The target is the YcgL domain-containing protein soil367_10130 from Gammaproteobacteria.

Target sequence: MAERAFISIYRSSRREGMYLYMKRGVSFDELPEALRQQFGKPAHAMDLVLTPDRKLARVDAAKVLDSVADKGFFLQMPPQPEANFPNTNPYIQSPETGAGS

Starting antibody Fv, numbered sequentially along each chain: VH: QVQLVQSGAEVKKPGASVKVSCKASGYTFTSDEINWVRQAPGQGLEWMGEILAYDGSAYYDEKFQGRVTMTRDTSISTAYMELSRLRSDDTAVYYCARYLYQEGNPKDYWGQGTTVTVSS VL: DIQMTQSPSFLSASVGDRVTITCRASQSVYQSLAWYQQKPEKAPKRLIYKASTLDSGVPSRFSGSGSGTEFTLTISSLQPEDFATYYCQQDVDAPITFGQGTKLEIK

The two are predicted to dock like this:
Amino acid sequence: MAERAFISIYRSSRREGMYLYMKRGVSFDELPEALRQQFGKPAHAMDLVLTPDRKLARVDAAKVLDSVADKGFFLQMPPQPEANFPNTNPYIQSPETGAGS
Amino acid sequence: QVQLVQSGAEVKKPGASVKVSCKASGYTFTSDEINWVRQAPGQGLEWMGEILAYDGSAYYDEKFQGRVTMTRDTSISTAYMELSRLRSDDTAVYYCARYLYQEGNPKDYWGQGTTVTVSS
Amino acid sequence: DIQMTQSPSFLSASVGDRVTITCRASQSVYQSLAWYQQKPEKAPKRLIYKASTLDSGVPSRFSGSGSGTEFTLTISSLQPEDFATYYCQQDVDAPITFGQGTKLEIK
């Protein structure tokens, strides 16, 4: 299995808290139409190199990698309203935030 | 204001090693990666490898595998590149850079470059 | 490895000219293509990322287009400060690779 991937993360303009993880460079327009309609206009949030053990704020990195390898994307649904952790980067769980939860 | 500041110029003999440092400031060092790129006199840009500051994982261009080691020290937000068994064709300017997009910090940033001269 | 080939390697032009530099990838890099400008004795500076997105502070006379394997950088009206060397770069897969460069000189 691939041990890392070059990833771009987008946030949805339509649904706050909804994020899309894609292989870097892949165009949003190449995704299935139903997904594009659900997600709305993407806003590029960040690029990163994702490894299976990287701590993400609300999602398991290994699941993201598997989904991107299998389907070309991973769609993260909005969090529950009270589930937010203090985090200066909402896409990456910081060591301090991870330790304090 | 993001800044990458590199260590000073080095003159080395063939067979020696060099270790170049790159101190980062103005952003969260552990949320990014540092790339090392060199440029021989009159030549183009050559990627050497990358280090992920979060966990220290490094990946090298095959041309440098076995001679290059990239490390970091998160307590001082500093990345390092060490190149061993130097040859005259390793004479180059060595840059550290971060150029991954981040909202709020979208620009690329490059160190000022470190000249390494390898001569007998 | 993904090879990036720029054309031309050398270009002579006058202030006010429109110039185009081409970059070809040996396999698809999707839109993961950046353009850098480098002046003598300076680090490179990114002008464009994601094939066509202008970096902040970069003059609007610069534009990029393309996807997949063919990309162009266009400067619509050359200014004196635009004489430099230009590089394309892919970062879709390691090793990260640059084109060989295009040196743009004043005629």
């Amino acid at each position: 299995m691939a041990e890392r991937a070059f990833i771009s993360i987008y946030r949805s303009s339509r649904r706050e808290g909804m994020y899309l993880y894609m292989k870097r460079g892949v165009s949003f327009d190449e995704l299935p139409e139903a997904l594009r309609q659900q997600f709305g206009k993407p806003a590029h949030a960040m690029d990163l190199v994702l490894t299976p053990d990287r701590k993400l704020a609300r999602v398991d990195a290994a699941k993201v990698l598997d989904s991107v390898a299998d389907k070309g994307f991973f769609l993260q649904m909005p969090p529950q309203p009270e589930a937010n952790f203090p985090n200066t980067n909402p896409y990456i769980q910081s060591p301090e935030t991870g330790a304090g939860s | 204001q993001v800044q990458l500041v590199q260590s000073g110029a080095e003159v080395k003999k063939p067979g020696a090693s060099v270790k170049v440092s790159c101190k980062a400031s103005g952003y969260t060092f552990t949320s990014d990666e540092i790339n090392w790129v060199r440029q021989a006199p009159g030549q183009g840009l050559e990627w050497m490898g990358e280090i992920l500051a979060y966990d220290g994982s490094a990946y090298y261009d095959e041309k440098f595998q076995g001679r290059v080691t990239m490390t970091r020290d998160t307590s001082i937000s500093t990345a390092y590149m060490e190149l061993s068994r130097l040859r005259s064709d390793d004479t180059a300017v060595y840059y550290c850079a971060r150029y991954l997009y981040q909202e709020g910090n979208p620009k690329d940033y490059w160190g000022q470059g470190t000249t390494v001269t390898v001569s007998s | 490895d993904i090879q990036m080939t720029q054309s031309p390697s050398f270009l002579s032009a006058s202030v006010g000219d429109r110039v185009t530099i081409t970059c070809r990838a040996s396999q698809s890099v999707y839109q993961s293509l950046a353009w850098y400008q480098q002046k003598p004795e300076k680090a490179p500076k990114r002008l464009i990322y994601k094939a066509s997105t202008l970096d902040s502070g970069v003059p609007s006379r610069f534009s990029g287009s393309g996807s997949g394997t063919e990309f162009t950088l266009t400067i619509s009206s050359l200014q004196p400060e635009d004489f430099a060397t230009y590089y394309c770069q892919q970062d879709v897969d390691a090793p990260i690779t640059f084109g060989q460069g295009t040196k743009l000189e004043i005629k």

All structures and outcomes here are predicted by a model rather than measured, and real binding may differ.

## Trial 1: light D91Y

What does light D91Y, in CDR-L3, do to the starting design?

It is predicted to impair binding severely. Light Asp91 forms a salt bridge with Arg24 in a target loop, whereas the tyrosine variant cannot be placed reliably on the target. The lost charge pair or the added bulk may be too costly in this particular setting. The starting sequence remains the working design.

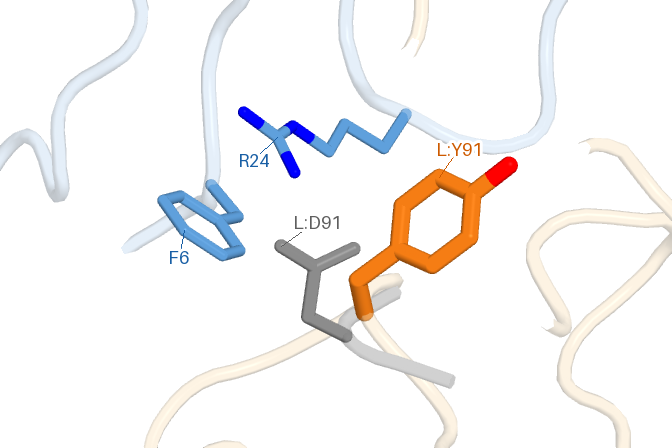
Light D91Y near target Phe6 and Arg24, with the old side chain gray, the new one orange and target residues blue. Here and below, any dashes link polar atoms that lie close in one sampled model; the text counts only contacts that most of the models share.

## Trial 2: heavy Y101L

How does heavy Y101L, in CDR-H3, fare?

The mutation is expected to hurt and is dropped. Heavy Tyr101 lies along a target strand, against His44, Ala45 and Met46, and hydrogen bonds to the backbones of His44 and Asp47. Leucine leaves the binding geometry uncertain. A flat ring with a polar group may suit this strand better than a branched hydrocarbon.

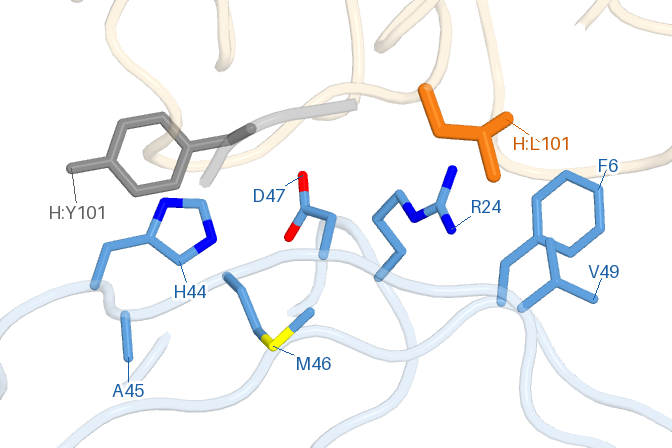
Heavy Y101L laid onto the earlier pose, beside target residues including His44 to Asp47.

## Trial 3: heavy D55N

What follows from heavy D55N, in CDR-H2?

Binding is predicted to improve, and the mutation joins the working design. Heavy Asp55 has no consistent partner, but asparagine hydrogen bonds to Asp53 in a target loop. Neighboring heavy Tyr54 also gains a hydrogen bond to target Thr51. The amide probably offers a donor where the carboxylate offers only repulsion.

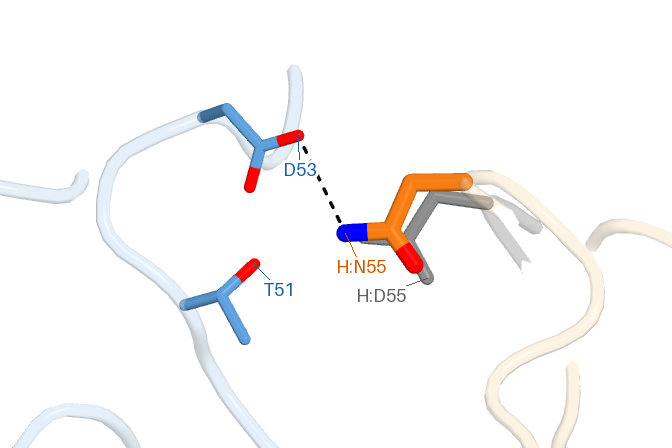
Heavy D55N with target Thr51 and Asp53.

## Trial 4: light A94D

How does light A94D, in CDR-L3, affect the working design?

It is expected to make little difference and is not kept. Light Ala94 only grazes target Arg4 and Phe6, while aspartate forms a salt bridge with Arg4. The cost of stripping water from the new charge may cancel the attraction.

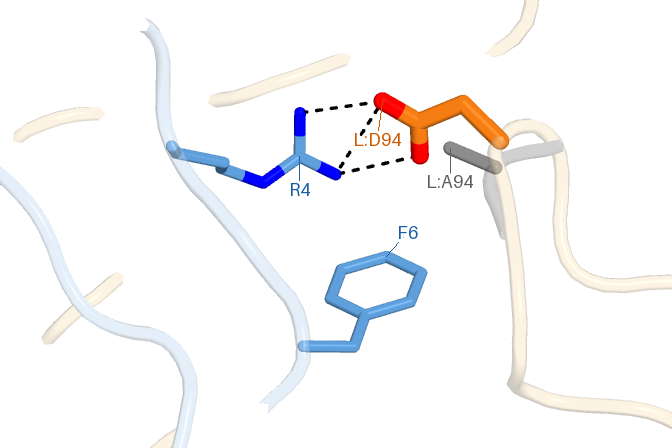
Light A94D with target Arg4 and Phe6.

## Trial 5: heavy Y54L

What happens with heavy Y54L, in CDR-H2?

This mutation is predicted to impair binding, so tyrosine stays. Heavy Tyr54 hydrogen bonds to target Thr51 and rests against Arg54. Leucine instead touches target Ile92 to Pro95, near the end of the chain. Nearby packing rearranges, and heavy Ser31 loses its backbone hydrogen bond to target Arg54. The ring and hydroxyl plausibly hold CDR-H2 against the target's Thr51 loop.

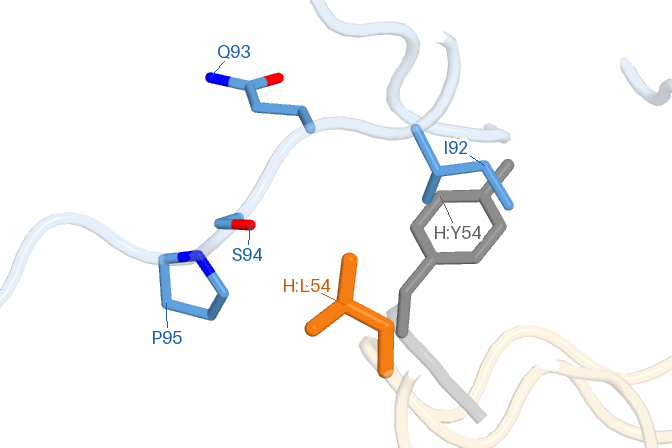
Heavy Y54L with target Ile92 to Pro95, the old binder laid onto the new pose.

## Trial 6: light D93Y

What is the effect of light D93Y, in CDR-L3?

It is expected to hurt badly and is discarded. Light Asp93 makes a salt bridge with target Lys23, and with tyrosine the model finds no dependable arrangement. A large neutral ring cannot replace that charge pair and may also crowd the site.

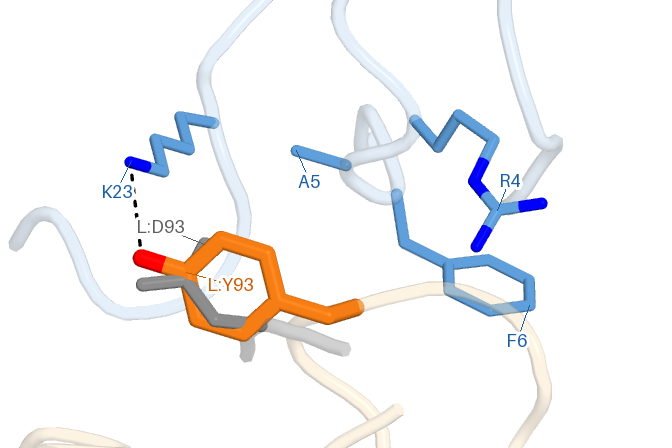
Light D93Y with target Arg4, Ala5, Phe6 and Lys23.

## Trial 7: heavy Y101D

How does the design respond to heavy Y101D?

Aspartate is predicted to impair binding and is not adopted. It keeps none of heavy Tyr101's contacts with the target strand from His44 to Asp47. Heavy Gly104 takes over the backbone pairing with target Asp47, but heavy Leu100 and Gln102 lose their packing against target Leu48 and Met46. A short acid probably covers this strand poorly and may be repelled by its aspartate.

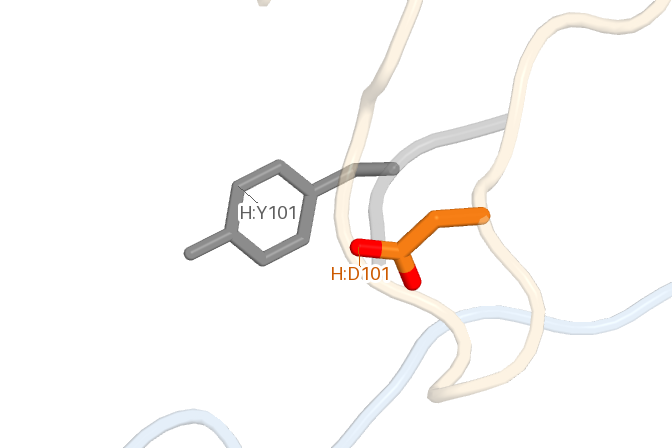
Heavy Y101D, the old binder laid onto the new pose, with no target residue drawn.

## Trial 8: heavy Y101H

What does heavy Y101H do at the same position?

Histidine is expected to help, and it enters the working design. It gives up tyrosine's contacts with target His44 to Met46 and concentrates on target Asp47, keeping the backbone pairing while adding a hydrogen bond and packing.

Light Lys50 gains a salt bridge to that same aspartate and a hydrogen bond to target Ser8, and heavy Tyr54 settles against target Asp53. Heavy Leu100 loses contact with target Asp47 and Leu48. The smaller ring seems to allow a polar network that outweighs the lost packing.

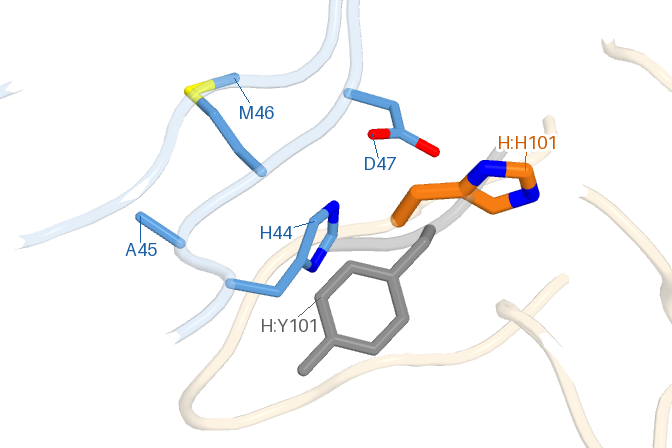
Heavy Y101H with target His44, Ala45, Met46 and Asp47.

## Trial 9: heavy E33I

How does heavy E33I, in CDR-H1, turn out?

It is predicted to impair binding greatly, so glutamate remains. Heavy Glu33 leans on Val49 in a target strand, and the isoleucine variant has no trustworthy placement. That contact does not explain the result, since isoleucine is ordinarily a reasonable neighbor for valine.

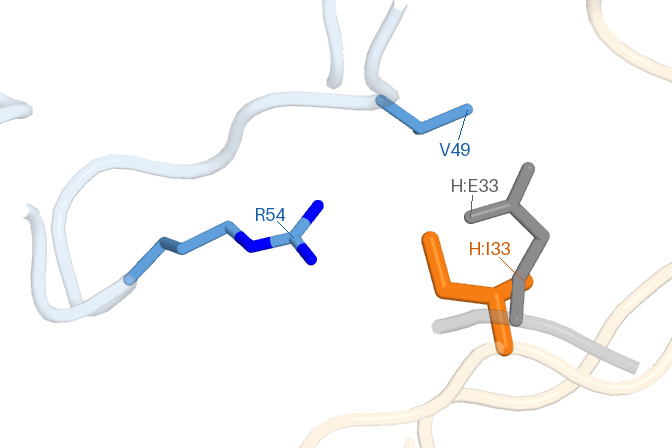
Heavy E33I laid onto the earlier pose, with target Val49 and Arg54.

## Trial 10: heavy Y54R

What comes of introducing a positive charge with heavy Y54R?

The mutation is expected to hurt severely and is rejected. Heavy Tyr54 hydrogen bonds to target Thr51 and lies against Asp53 and Arg54. Arginine does not pair with that aspartate. The antibody sits differently, with the new side chain meeting target Asn87, Asn89, Ile92 and Ser94. Its hydrogen bonds there apparently cannot make up for tyrosine's fit.

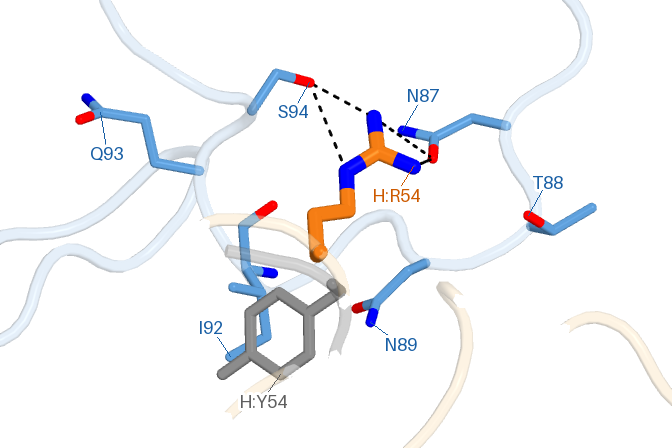
Heavy Y54R with target Asn87 to Asn89 and Ile92 to Ser94, the old binder laid onto the new pose.

## Trial 11: heavy S31N

How does heavy S31N, in CDR-H1, compare with the working design?

Predicted binding is about the same, and serine is retained. Both residues hydrogen bond to target Arg54 through their backbone, which likely explains why this side chain swap matters so little.

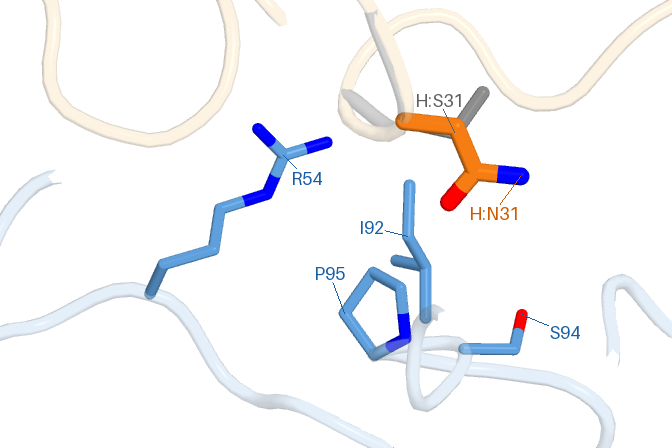
Heavy S31N with target Arg54, Ile92, Ser94 and Pro95, the old binder laid onto the new pose.

## Trial 12: heavy Y54S

What happens when heavy Y54S exchanges one hydroxyl side chain for another?

Serine is predicted to impair binding sharply and is set aside. Tyrosine's contacts with target Thr51, Asp53 and Arg54 disappear, serine finds no lasting partner, and the antibody shifts. A hydroxyl alone seems insufficient without the ring's reach and packing surface.

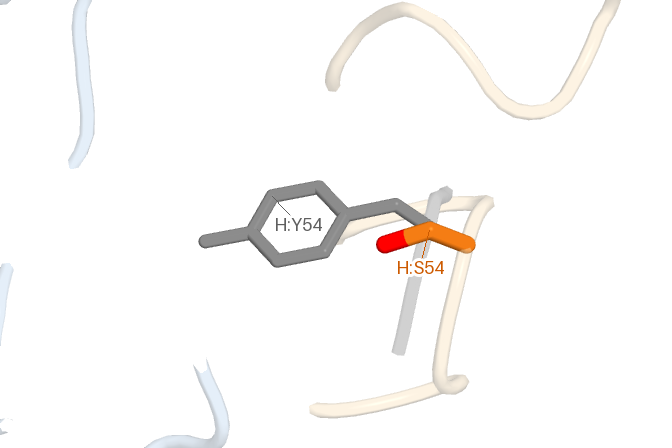
Heavy Y54S, the old binder laid onto the new pose, with no target residue drawn.

## Trial 13: heavy N55S

How does heavy N55S fare?

It is expected to hurt a great deal, so asparagine stays. Heavy Asn55 both touches and hydrogen bonds to target Asp53, whereas serine yields no convincing complex. Serine can also donate a hydrogen bond, but it may be too short to do so here.

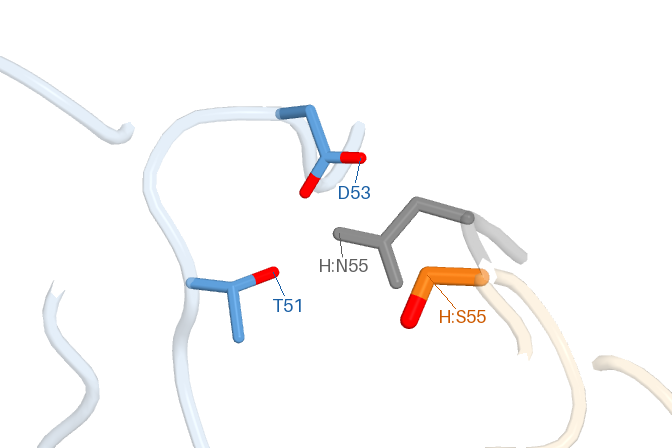
Heavy N55S with target Thr51 and Asp53.

## Trial 14: light K50P

What does light K50P, in CDR-L2, do?

Proline is predicted to impair binding heavily and is not carried forward. Light Lys50 hydrogen bonds to target Ser8, rests on His44 and forms a salt bridge with Asp47, all in strands. Proline makes none of these contacts. Heavy His101 also loses a hydrogen bond to target Asp47, although light Tyr49 gains one. Losing the long, positive side chain probably weakens this network, and proline may also strain the loop.

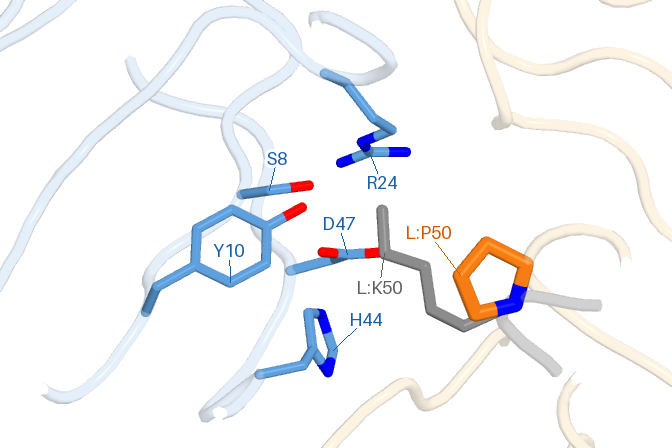
Light K50P with target Ser8, Tyr10, Arg24, His44 and Asp47.

## Trial 15: heavy N55H

What is the outcome of heavy N55H?

Histidine is expected to hurt badly here, and the working design is unchanged. Heavy Asn55 hydrogen bonds to target Asp53, but the variant's position is too uncertain to assign contacts. Taken with aspartate and serine, this suggests that the site favors a donor of asparagine's size and shape.

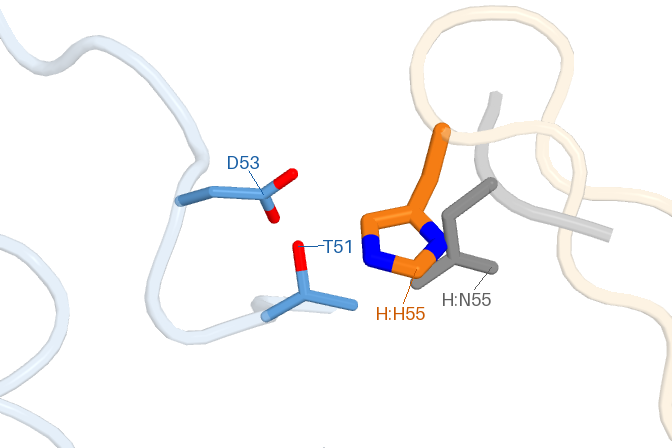
Heavy N55H with target Thr51 and Asp53.

## Trial 16: light D91Y

What does light D91Y do in the current working design?

It is predicted to improve binding and is kept. Light Asp91 has a salt bridge and a backbone hydrogen bond with target Arg24, but now also lies close to the negative target Asp47. Tyrosine removes that like-charge pairing, keeps the backbone bond and lies against the arginine. Light Lys50 gains a hydrogen bond to target Tyr10, and light Ala94 replaces light Ile96 against target Phe6.

The same mutation is expected to hurt severely in trial 1, without heavy D55N and Y101H. The network around target Asp47 may have made the acid a liability, though neither heavy mutation is isolated as the cause of the reversal.

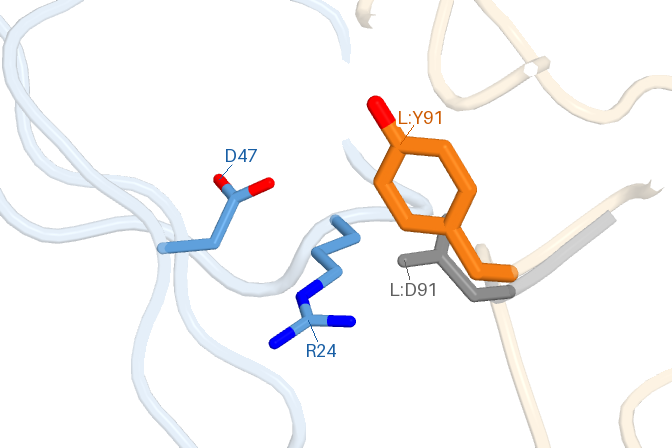
Light D91Y with target Arg24 and Asp47.

## Trial 17: heavy Y59F

What follows from heavy Y59F, in CDR-H2?

No appreciable change in binding is expected, and tyrosine stays. Phenylalanine loses the hydrogen bond to the backbone of target Ala2, but touches that residue and still rests on target Arg4. The hydroxyl therefore appears dispensable.

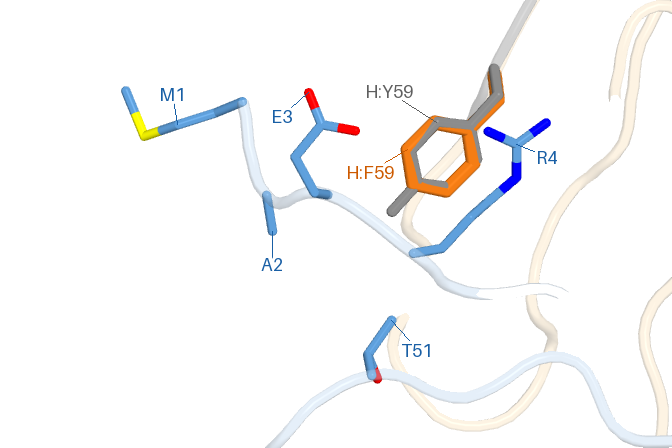
Heavy Y59F with target Met1 to Arg4 and Thr51.

## Trial 18: heavy A58K

How does heavy A58K, also in CDR-H2, turn out?

Lysine is predicted to impair binding greatly and is left out. Neither residue touches the target consistently, yet the antibody shifts and heavy Glu50 loses its packing against target Arg4. Direct contacts do not explain this, so the effect may be indirect.

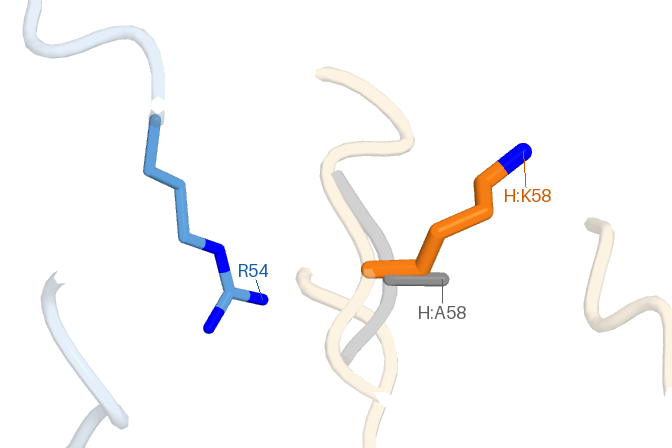
Heavy A58K with target Arg54, the old binder laid onto the new pose.

## What the predictions favor

The best design combines heavy D55N, heavy Y101H and light D91Y, and is predicted to bind far better than the start.

Final sequence: VH: QVQLVQSGAEVKKPGASVKVSCKASGYTFTSDEINWVRQAPGQGLEWMGEILAYNGSAYYDEKFQGRVTMTRDTSISTAYMELSRLRSDDTAVYYCARYLHQEGNPKDYWGQGTTVTVSS VL: DIQMTQSPSFLSASVGDRVTITCRASQSVYQSLAWYQQKPEKAPKRLIYKASTLDSGVPSRFSGSGSGTEFTLTISSLQPEDFATYYCQQYVDAPITFGQGTKLEIK

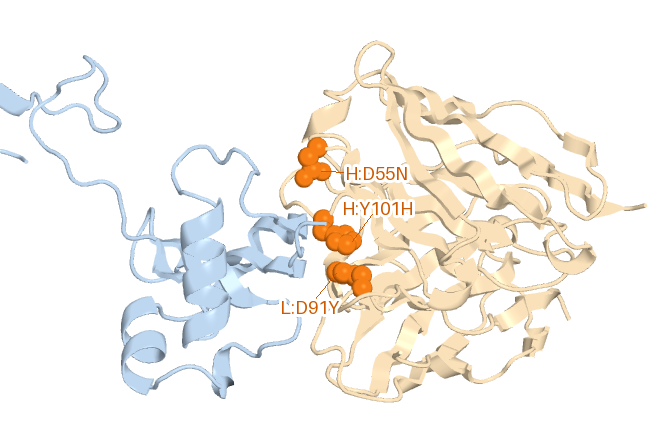
The whole final complex, with the target pale blue, the binder pale orange and the mutated side chains as orange spheres.

The predictions favor polar partners for two target acids. Target Asp47 is best served by histidine at heavy 101 and lysine at light 50. The loop around target Asp53 favors a neutral amide at heavy 55, with tyrosine's ring and hydroxyl at heavy 54. Against target Arg24, tyrosine is preferred at light 91 with both heavy mutations present, while aspartate is preferred in the starting design.

Heavy Glu50 and Glu103 add modelled salt bridges to target Arg4 and Arg11, though neither is varied. The predictions also favor keeping heavy Glu33, heavy Ala58 and light Asp93, even though the last two show no steady contact in the final complex. Asparagine at heavy 31, phenylalanine at heavy 59 and aspartate at light 94 are tolerated without expected gain.

They disfavor acids facing target Asp47 or Asp53, leucine at heavy 101, proline at light 50, loss of the ring at heavy 54, and serine or histidine at heavy 55.